The target was a glycosyltransferase family 1 protein from Coriobacteriia, or possibly one domain of it. Its site combined helices with neighbouring strands and loops, presenting hydrophobic side chains alongside several arginines. The binder was a 69-residue minibinder. All structures and binding outcomes described here were computed rather than measured.

Target sequence: MAEHGYAIVSALYHPHTGGVENFTRHLARELVLQGNTAAVITSRLSGNEPEVEEQDDGVRVYRLPSRILLGGRLPLMRKNRRYGELFSELAGMPFDRVLVNTRFYPLSIEGLRLARRLGAKAVVLDHGSAYLTLGNPCIDAFIRRYEHAMTARAASFHPVFAGISKKSCAWLATFGIRTSNVIPNAIDAHAFRSCASQRDFRTEFSVGANAKLIAFVGRLAPEKGAEQLADAAALLGDGYSFLLAGEGSLRGSIEAKGLSNVILLGNIPRGDISALLSQSDAFCLPTRSEGFCTALLEARAWGLPCVVTDVGGVDEVFGGDSQAAFILGSTLPAEIAGKLDAAVRAPAATWSGTKVTSCSWSDTVFAVEQAFTAFQR

Starting binder sequence: SEAEFARDLYDLFYYYAQVSLNLQNGEEDGPVDADEVRAYLESLPDDPDLRAARELFRELVRVYDENFG

Structure prediction before any mutation:
């Protein structure tokens, strides 16, 4: 069996939280479990963080000197003497594969320089489906130019590019990059089901045995479609109960609708999210855009029918099996309501967890291995 | 703070210019003269997308020099 030395480059990492950080942690662990060596190369964001650390799962973490910009969004590397020492140490290690998350961090370019010094194969994995934004048109215009320049710089190393989803691959065409390499997100479905708490949502909120329970998990924000979902709840009436897990700017306006069949749970622990999904008849998230919608993996871990917009992750989670997905063409409340009605009427046997195991971390490792053997586009 | 945000944007503009100049010069990682970086940013094309960014850069240089120079 071929064993590889993986260096996974991620500008932000634990204890910093986020989707890319979680992806990197789980992937590195799975690579070690499969008999590889794996290291995470990241930014040192504070003096309290160790420069070199071995975690309990055998993953080594290297934190290079840096300064964080833009309220925690962007580490710049401090290429001082200590940086040079750590970089030289890394360049002498037996890494033959370098995976870089994403295309626009300064550390992403440093990871590609490292791969060149090692003579290692490099894959750049994009996690997005839209331009970065700081909410200011002038700043955003510069940020778009920055993204193109950094992506062009990354491309000058001639890596293999991959996307977190087919949507992310399609997005890369904006930068003149054509790829069909998908390295999808994943879930440990058994662990997610096993962490379910004892919380009984139907009893707690008086959801009758004949009422359909619809789960929403996400921020109560305009781009997630929470207000449109509440309006759909009004159309469906008392035969449905909508339980919304999350917080956000729309909480007050949704409460103001006075809907007896809409219950706002606030932020709840992951074990409660799992318990909620286990007690639900369908999952709904009418979101505007996602690189990979990881809430789909959670809903599918419980075998739920999903009413969602056509965002990143849909193709990967459902694999072209349209019986498992009820795709929204719009976020109009009438369409949401119609798709939810169809979803809850679908036979339960079609939603049992047969497809959930195809989104495992071992499947993601297989996709990583395929990307490292792919022809560059 | 406003001054901290301006510094962060200035440093990002500077880094962008360094990457672009090093790529043009065939250098992957080398020092670039600060005056050369400023000249590069002033030389950017006069098109609608870059006009706003150039004006923002000039304002950031002024704020940076007032607070951190």
């Amino acid at each position: 069996m071929a064993e590889h030395g993986y260096a996974i480059v991620s500008a932000l990492y634990h204890p910093h939280t986020g989707g890319v950080e979680n992806f990197t942690r789980h992937l590195a662990r799975e690579l070690v479990l499969q008999g590889n060596t794996a290291a995470v190369i990241t930014s040192r964001l504070s003096g309290n963080e160790p420069e070199v650390e071995e975690q309990d799962d055998g993953v080594r973490v290297y934190r290079l000197p840096s300064r964080i910009l833009l309220g925690g969004r962007l580490p710049l590397m401090r290429k001082n003497r200590r940086y040079g020492e750590l970089f030289s140490e890394l360049a002498g290690m037996p890494f033959d594969r370098v995976l870089v998350n994403t295309r626009f961090y300064p550390l992403s370019i440093e990871g590609l320089r490292l791969a060149r010094r090692l003579g290692a194969k490099a894959v750049v994995l994009d996690h997005g489906s839209a331009y970065l934004t700081l909410g200011n048109p002038c700043i955003d215009a510069f940020i778009r130019r920055y993204e193109h320049a950094m992506t062009a710089r990354a491309a000058s190393f001639h890596p293999v590019f991959a996307g977190i989803s087919k949507k992310s691959c399609a997005w890369l065409a904006t930068f003149g990059i054509r790829t069909s390499n998908v390295i999808p997100n994943a879930i440990d479905a058994h662990a997610f089901r096993s962490c379910a708490s004892q919380r009984d949502f139907r009893t707690e909120f008086s959801v009758g045995a004949n009422a359909k329970l619809i789960a929403f998990v996400g921020r109560l924000a305009p781009e997630k479609g929470a207000e449109q979902l509440a309006d759909a709840a009004a159309l469906l009436g008392d035969g449905y109960s909508f339980l919304l897990a999350g917080e956000g700017s729309l909480r007050g306006s949704i409460e103001a609708k006075g809907l007896s069949n809409v219950i706002l749970l606030g932020n709840i622990p992951r074990g409660d999210i799992s318990a909620l999904l286990s007690q639900s008849d369908a999952f709904c998230l009418p979101t505007r855009s996602e690189g990979f919608c990881t809430a789909l993996l959670e809903a599918r871990a419980w075998g739920l029918p999903c009413v969602v917009t056509d965002v990143g992750g849909v193709d990967e989670v459902f694999g072209g099996d349209s019986q498992a997905a009820f795709i929204l063409g719009s976020t109009l409340p009438a369409e949401i309501a119609g798709k939810l009605d169809a979803a809850v009427r679908a036979p339960a046997a079609t939603w049992s967890g047969t497809k959930v195991t195809s989104c495992s971390w071992s499947d993601t490792v297989f996709a990583v291995e395929q990307a490292f053997t792919a022809f560059q586009r | 703070s406003e001054a901290e945000f301006a510094r962060d944007l200035y440093d990002l503009f500077y880094y962008y210019a360094q990457v672009s100049l090093n790529l043009q010069n065939g250098e992957e990682d080398g020092p670039v003269d600060a005056d050369e970086v400023r000249a590069y940013l002033e030389s950017l094309p006069d098109d609608p997308d870059l006009r706003a960014a150039r004006e923002l850069f000039r304002e950031l240089v002024r704020v940076y020099d007032e607070n951190f120079g």

The starting design met the target mainly through helix 1, with further contacts from the following loop and helix 3. Every swap was made in the binder, on the running best, which was initially the starting design.

In round 1, Asp8Arg/Leu50Glu was predicted to compromise affinity severely. Binder Asp8 had formed a salt bridge with target Arg67, rested against Leu69 and hydrogen-bonded to the Leu70 backbone, while binder Leu50 had leaned on target Arg145. The variant could not be placed reliably. Setting one arginine against another plausibly caused repulsion, although the swaps were not separated.

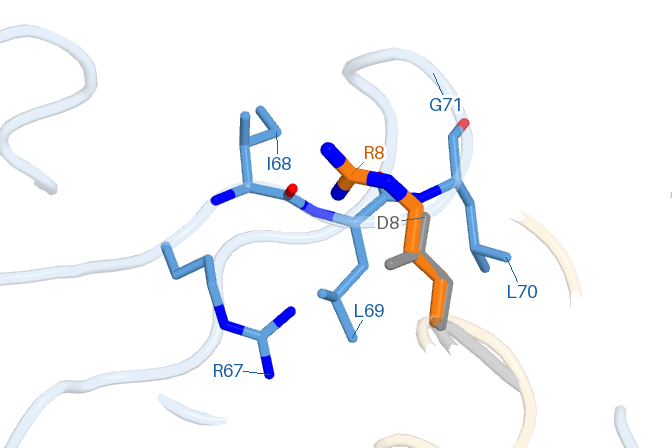
Asp8Arg overlaid on the earlier pose near target Arg67, Leu69 and Leu70, with the old side chain gray, the new one orange and target residues blue. Here and below, any dashes link polar atoms that lie close in one sampled model; a bond that most other predictions lack is treated as absent in the text.

With Asp8Lys/Tyr15Gly in round 2, binding was expected to fall far below the running best, and no dependable pose emerged. Lysine again reversed the charge facing target Arg67. Glycine, a poor helix former, removed the ring that had lain against target Leu76, Pro106, Tyr146 and Met150. Either change could have been responsible.

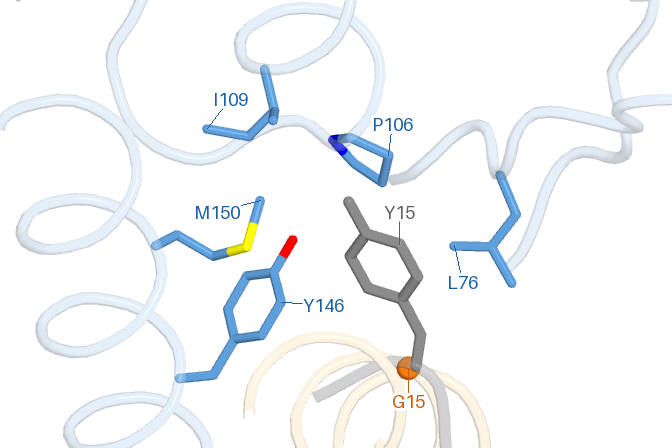
Tyr15Gly overlaid on the earlier pose, with target Leu76, Pro106, Tyr146 and Met150.

Binding-wise, the Tyr16Arg variant of round 3 was modelled as greatly impaired. The binder tyrosine had nestled among target Phe142, Arg145, Tyr146 and Ala149 and hydrogen-bonded to Arg145. The variant's placement was uncertain, but arginine probably fitted poorly because it replaced aromatic packing with a positive charge beside Arg145.

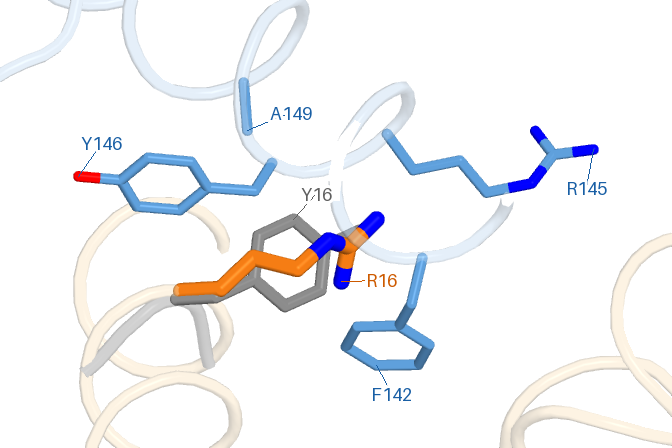
Tyr16Arg beside target Phe142, Arg145, Tyr146 and Ala149.

With Asp8Ser in round 4, the predicted association deteriorated sharply, leaving no trustworthy pose. This swap stood alone and introduced no positive charge. Simply losing the carboxylate that engaged target Arg67 and the Leu70 backbone therefore appeared sufficient to undo the modelled interface.

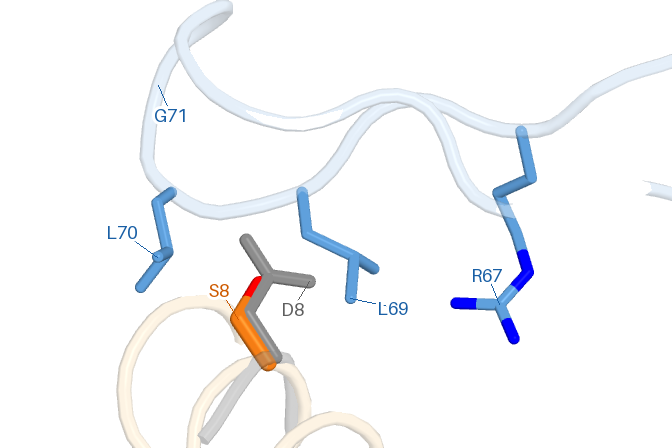
Asp8Ser near target Arg67, Leu69, Leu70 and Gly71.

In round 5, Asp8Asn/Leu56Met greatly weakened predicted affinity, and the binding mode was again unresolved. Asparagine kept the shape of aspartate but could not form a salt bridge with target Arg67. Binder Leu56 had only grazed target Ile139. An effect of the methionine could not be excluded, but every replacement at position 8 was consistent with a need for negative charge.

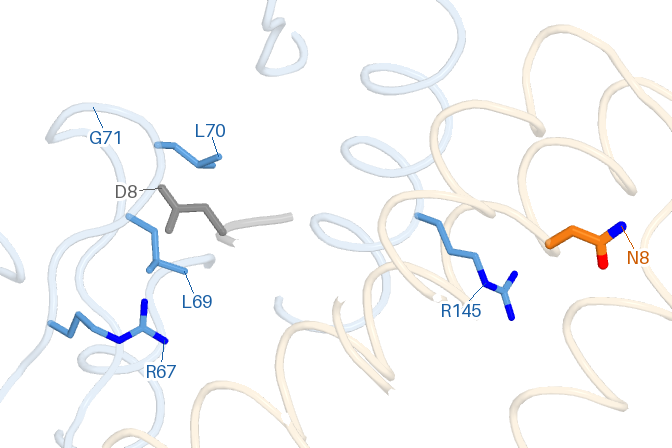
Asp8Asn overlaid on the earlier pose, with target Arg67, Leu69, Leu70 and Gly71.

For Leu9Val/Ala52Tyr in round 6, binding was expected to decrease relative to the running best. Binder Leu9 had contacted target Leu70 and Ile139, and binder Ala52 had sat against target Cys138. Valine might have been too short or tyrosine too bulky; with both present and no reliable pose, the cause remained open.

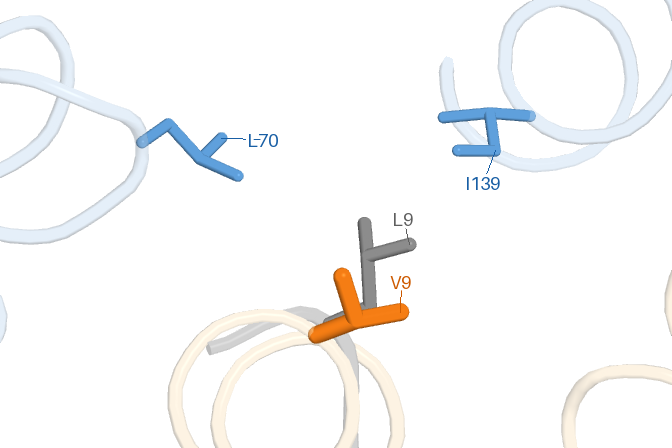
Leu9Val next to target Leu70 and Ile139.

The Leu12Ala variant of round 7 was strongly impaired in computed binding and could not be positioned with confidence. The binder leucine had fitted against the rings of target Phe142 and Tyr146. Trimming it to a methyl group presumably left a gap in the hydrophobic centre of the interface.

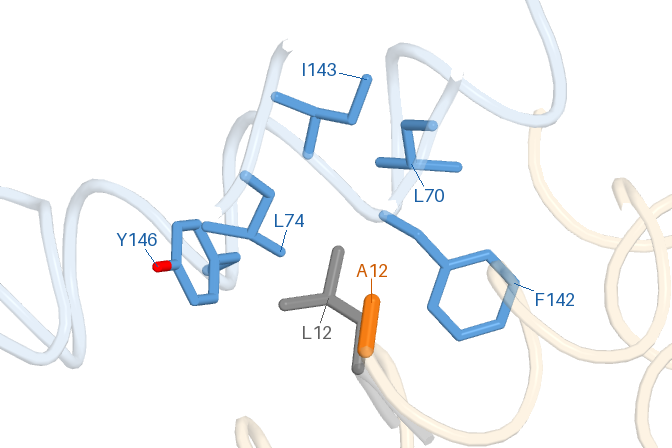
Leu12Ala among target Leu70, Leu74, Phe142, Ile143 and Tyr146.

With Asp29Glu in round 8, the modelled association seemed to hold. The longer acid exchanged a salt bridge with target Arg113 for one with Lys79 and remained close to the like-charged target Glu110. The trade was apparently even, and the starting design stayed the running best.

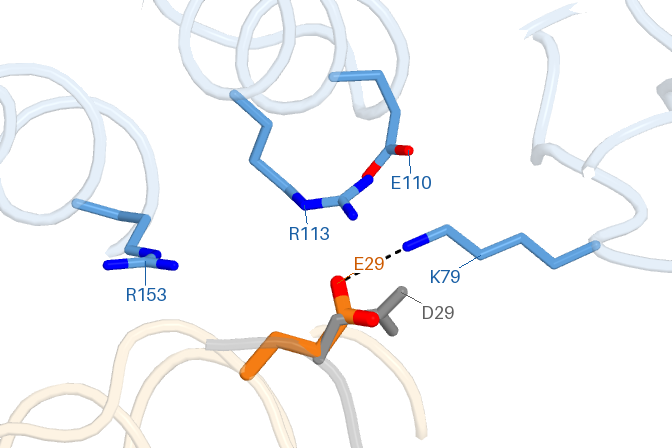
Asp29Glu with target Lys79, Glu110, Arg113 and Arg153.

In round 9, Leu12Tyr/Glu28Gln was predicted to reduce affinity drastically, with no credible pose. Tyrosine placed a larger, partly polar group against target Phe142 and Tyr146. Glutamine neutralised binder Glu28, which had formed a salt bridge with target Arg116 and a backbone hydrogen bond to Arg153. Together with round 7, this suggested a close fit for leucine at position 12, although the lost charge might also have explained the decline.

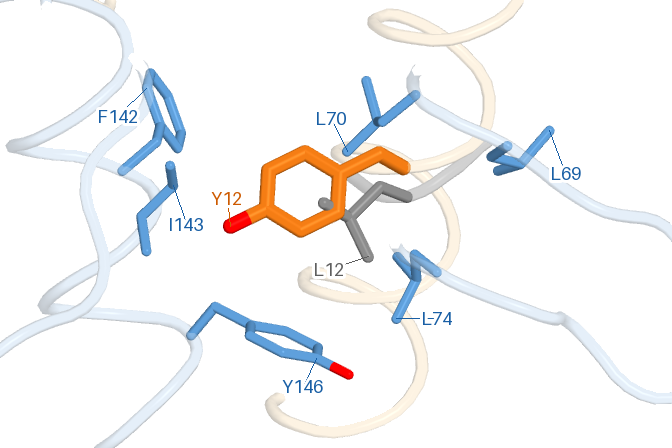
Leu12Tyr among target Leu70, Leu74, Phe142 and Tyr146.

With Phe5Leu/Leu23Met in round 10, binding was expected to increase, and this variant became the running best. Binder Phe5 had rested on target Leu70 and Ile139, whereas leucine merely brushed Leu70. At position 23, leucine had only skimmed target Arg153 and Ser156, but the longer, flexible methionine settled against Ala152 and Arg153. Binder Asp49 also gained a salt bridge with target Arg144. The added reach offered a plausible explanation, though neither swap was tested alone.

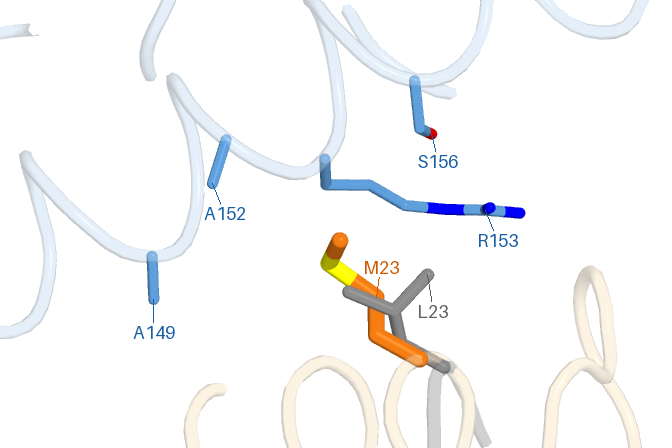
Leu23Met beside target Ala149, Ala152, Arg153 and Ser156.

Binding-wise, the Ala53Val variant of round 11 was predicted to be improved, and it was carried forward. Alanine in binder helix 3 had touched target Phe142, and valine extended this contact to Ala141. The extra nonpolar bulk probably filled space there, outweighing the loss of contacts between binder Val19 and target Met150 and between binder Asp49 and target Arg144.

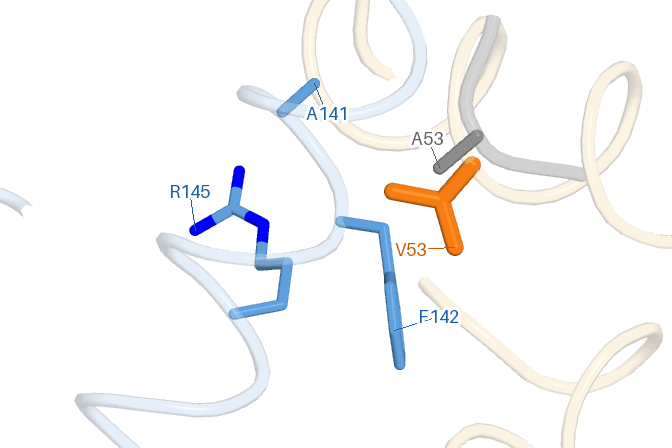
Ala53Val with target Ala141, Phe142 and Arg145.

With Glu28Asp in round 12, the computed association improved, giving a new running best. Glutamate had paired with target Arg116, whereas aspartate formed salt bridges with Arg113, Arg116 and Arg153, plus a backbone hydrogen bond to Arg153. The shorter side chain seemed to centre its charge better within this cluster. Elsewhere, binder Asp49 regained target Arg144 and contacted Ala141, and binder Val53 reached target Arg145.

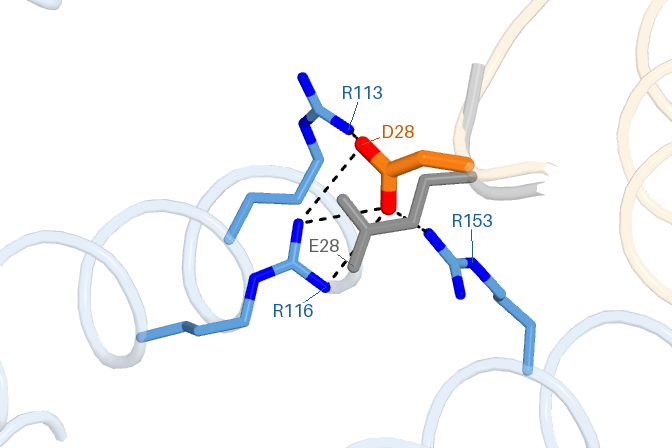
Glu28Asp amid target Arg113, Arg116 and Arg153.

In round 13, Tyr14Ile/Asp28Glu lowered predicted affinity and was not retained. Binder position 14 made no persistent target contact with either residue, while the restored glutamate kept only the salt bridge to target Arg113. Binder Asp29 switched from target Lys79 to Arg153 and binder Leu9 gained target Phe142, but binder Tyr15 and Asp47 lost target Tyr146 and Arg145, respectively. The result agreed with a preference for aspartate at position 28, though Tyr14Ile might have contributed.

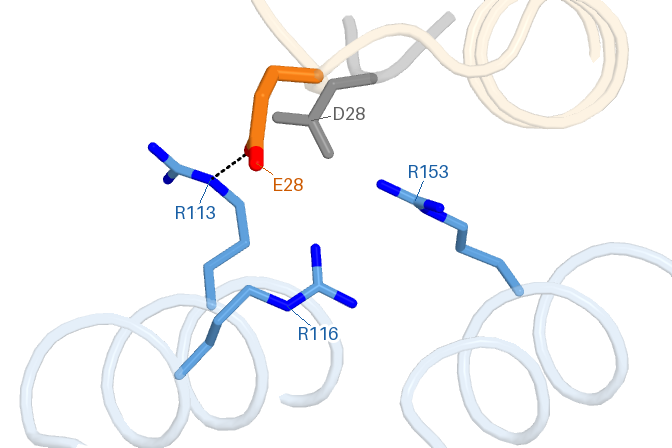
Asp28Glu with target Arg113, Arg116 and Arg153.

For Phe13Met/Gln18Arg in round 14, binding was expected to rise above the running best, and both swaps were kept. Methionine lay against target Phe142 as phenylalanine had, binder position 18 formed no lasting target contact before or after, and binder Val53 lost its contact with target Arg145. These contacts did not explain the gain.

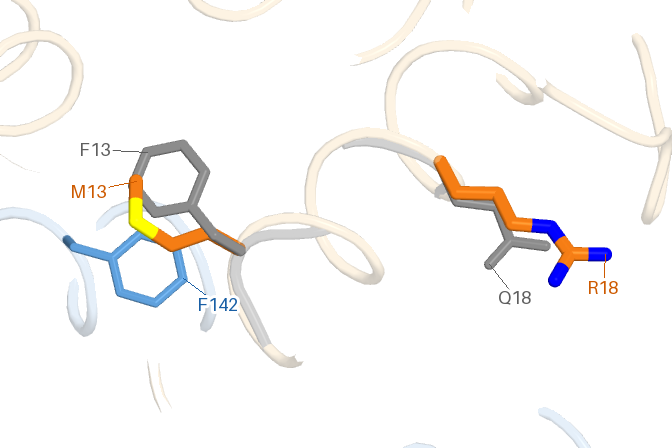
Phe13Met and Gln18Arg, with target Phe142.

This variant was the best design overall. It carried Phe5Leu/Phe13Met/Gln18Arg/Leu23Met/Glu28Asp/Ala53Val, had a confidently modelled interface and was predicted to bind far better than the starting design.

Final binder sequence: SEAELARDLYDLMYYYARVSLNMQNGEDDGPVDADEVRAYLESLPDDPDLRAVRELFRELVRVYDENFG

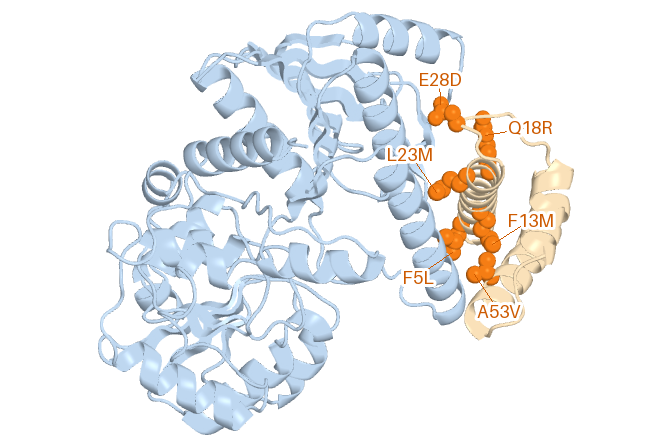
The final complex, with the target pale blue, the binder pale orange and side chains differing from the start as orange spheres.

Overall, the predictions favored a hydrophobic helix face bordered by acidic residues. At its centre were binder Leu12 and Tyr16, against target Phe142 and Tyr146, and Tyr15, which reached target Leu76, Pro106 and Met150. Binder Leu9, Met13 and Val19 extended this surface. Valine was preferred to alanine at position 53 beside target Phe142, and methionine at position 23 accompanied a gain, though only as part of a pair.

Around the edge, the predictions favored aspartate at binder position 8, facing target Arg67, and at position 28, facing target Arg113, Arg116 and Arg153. Binder Asp11, Asp47 and Asp49 supplied further salt bridges, and position 29 accepted either acid. The changes to avoid were removing or reversing the charge at position 8, shrinking Leu12 and placing arginine at position 16. On less direct evidence, the predictions also disfavored enlarging Leu12, removing the Tyr15 ring and neutralising position 28.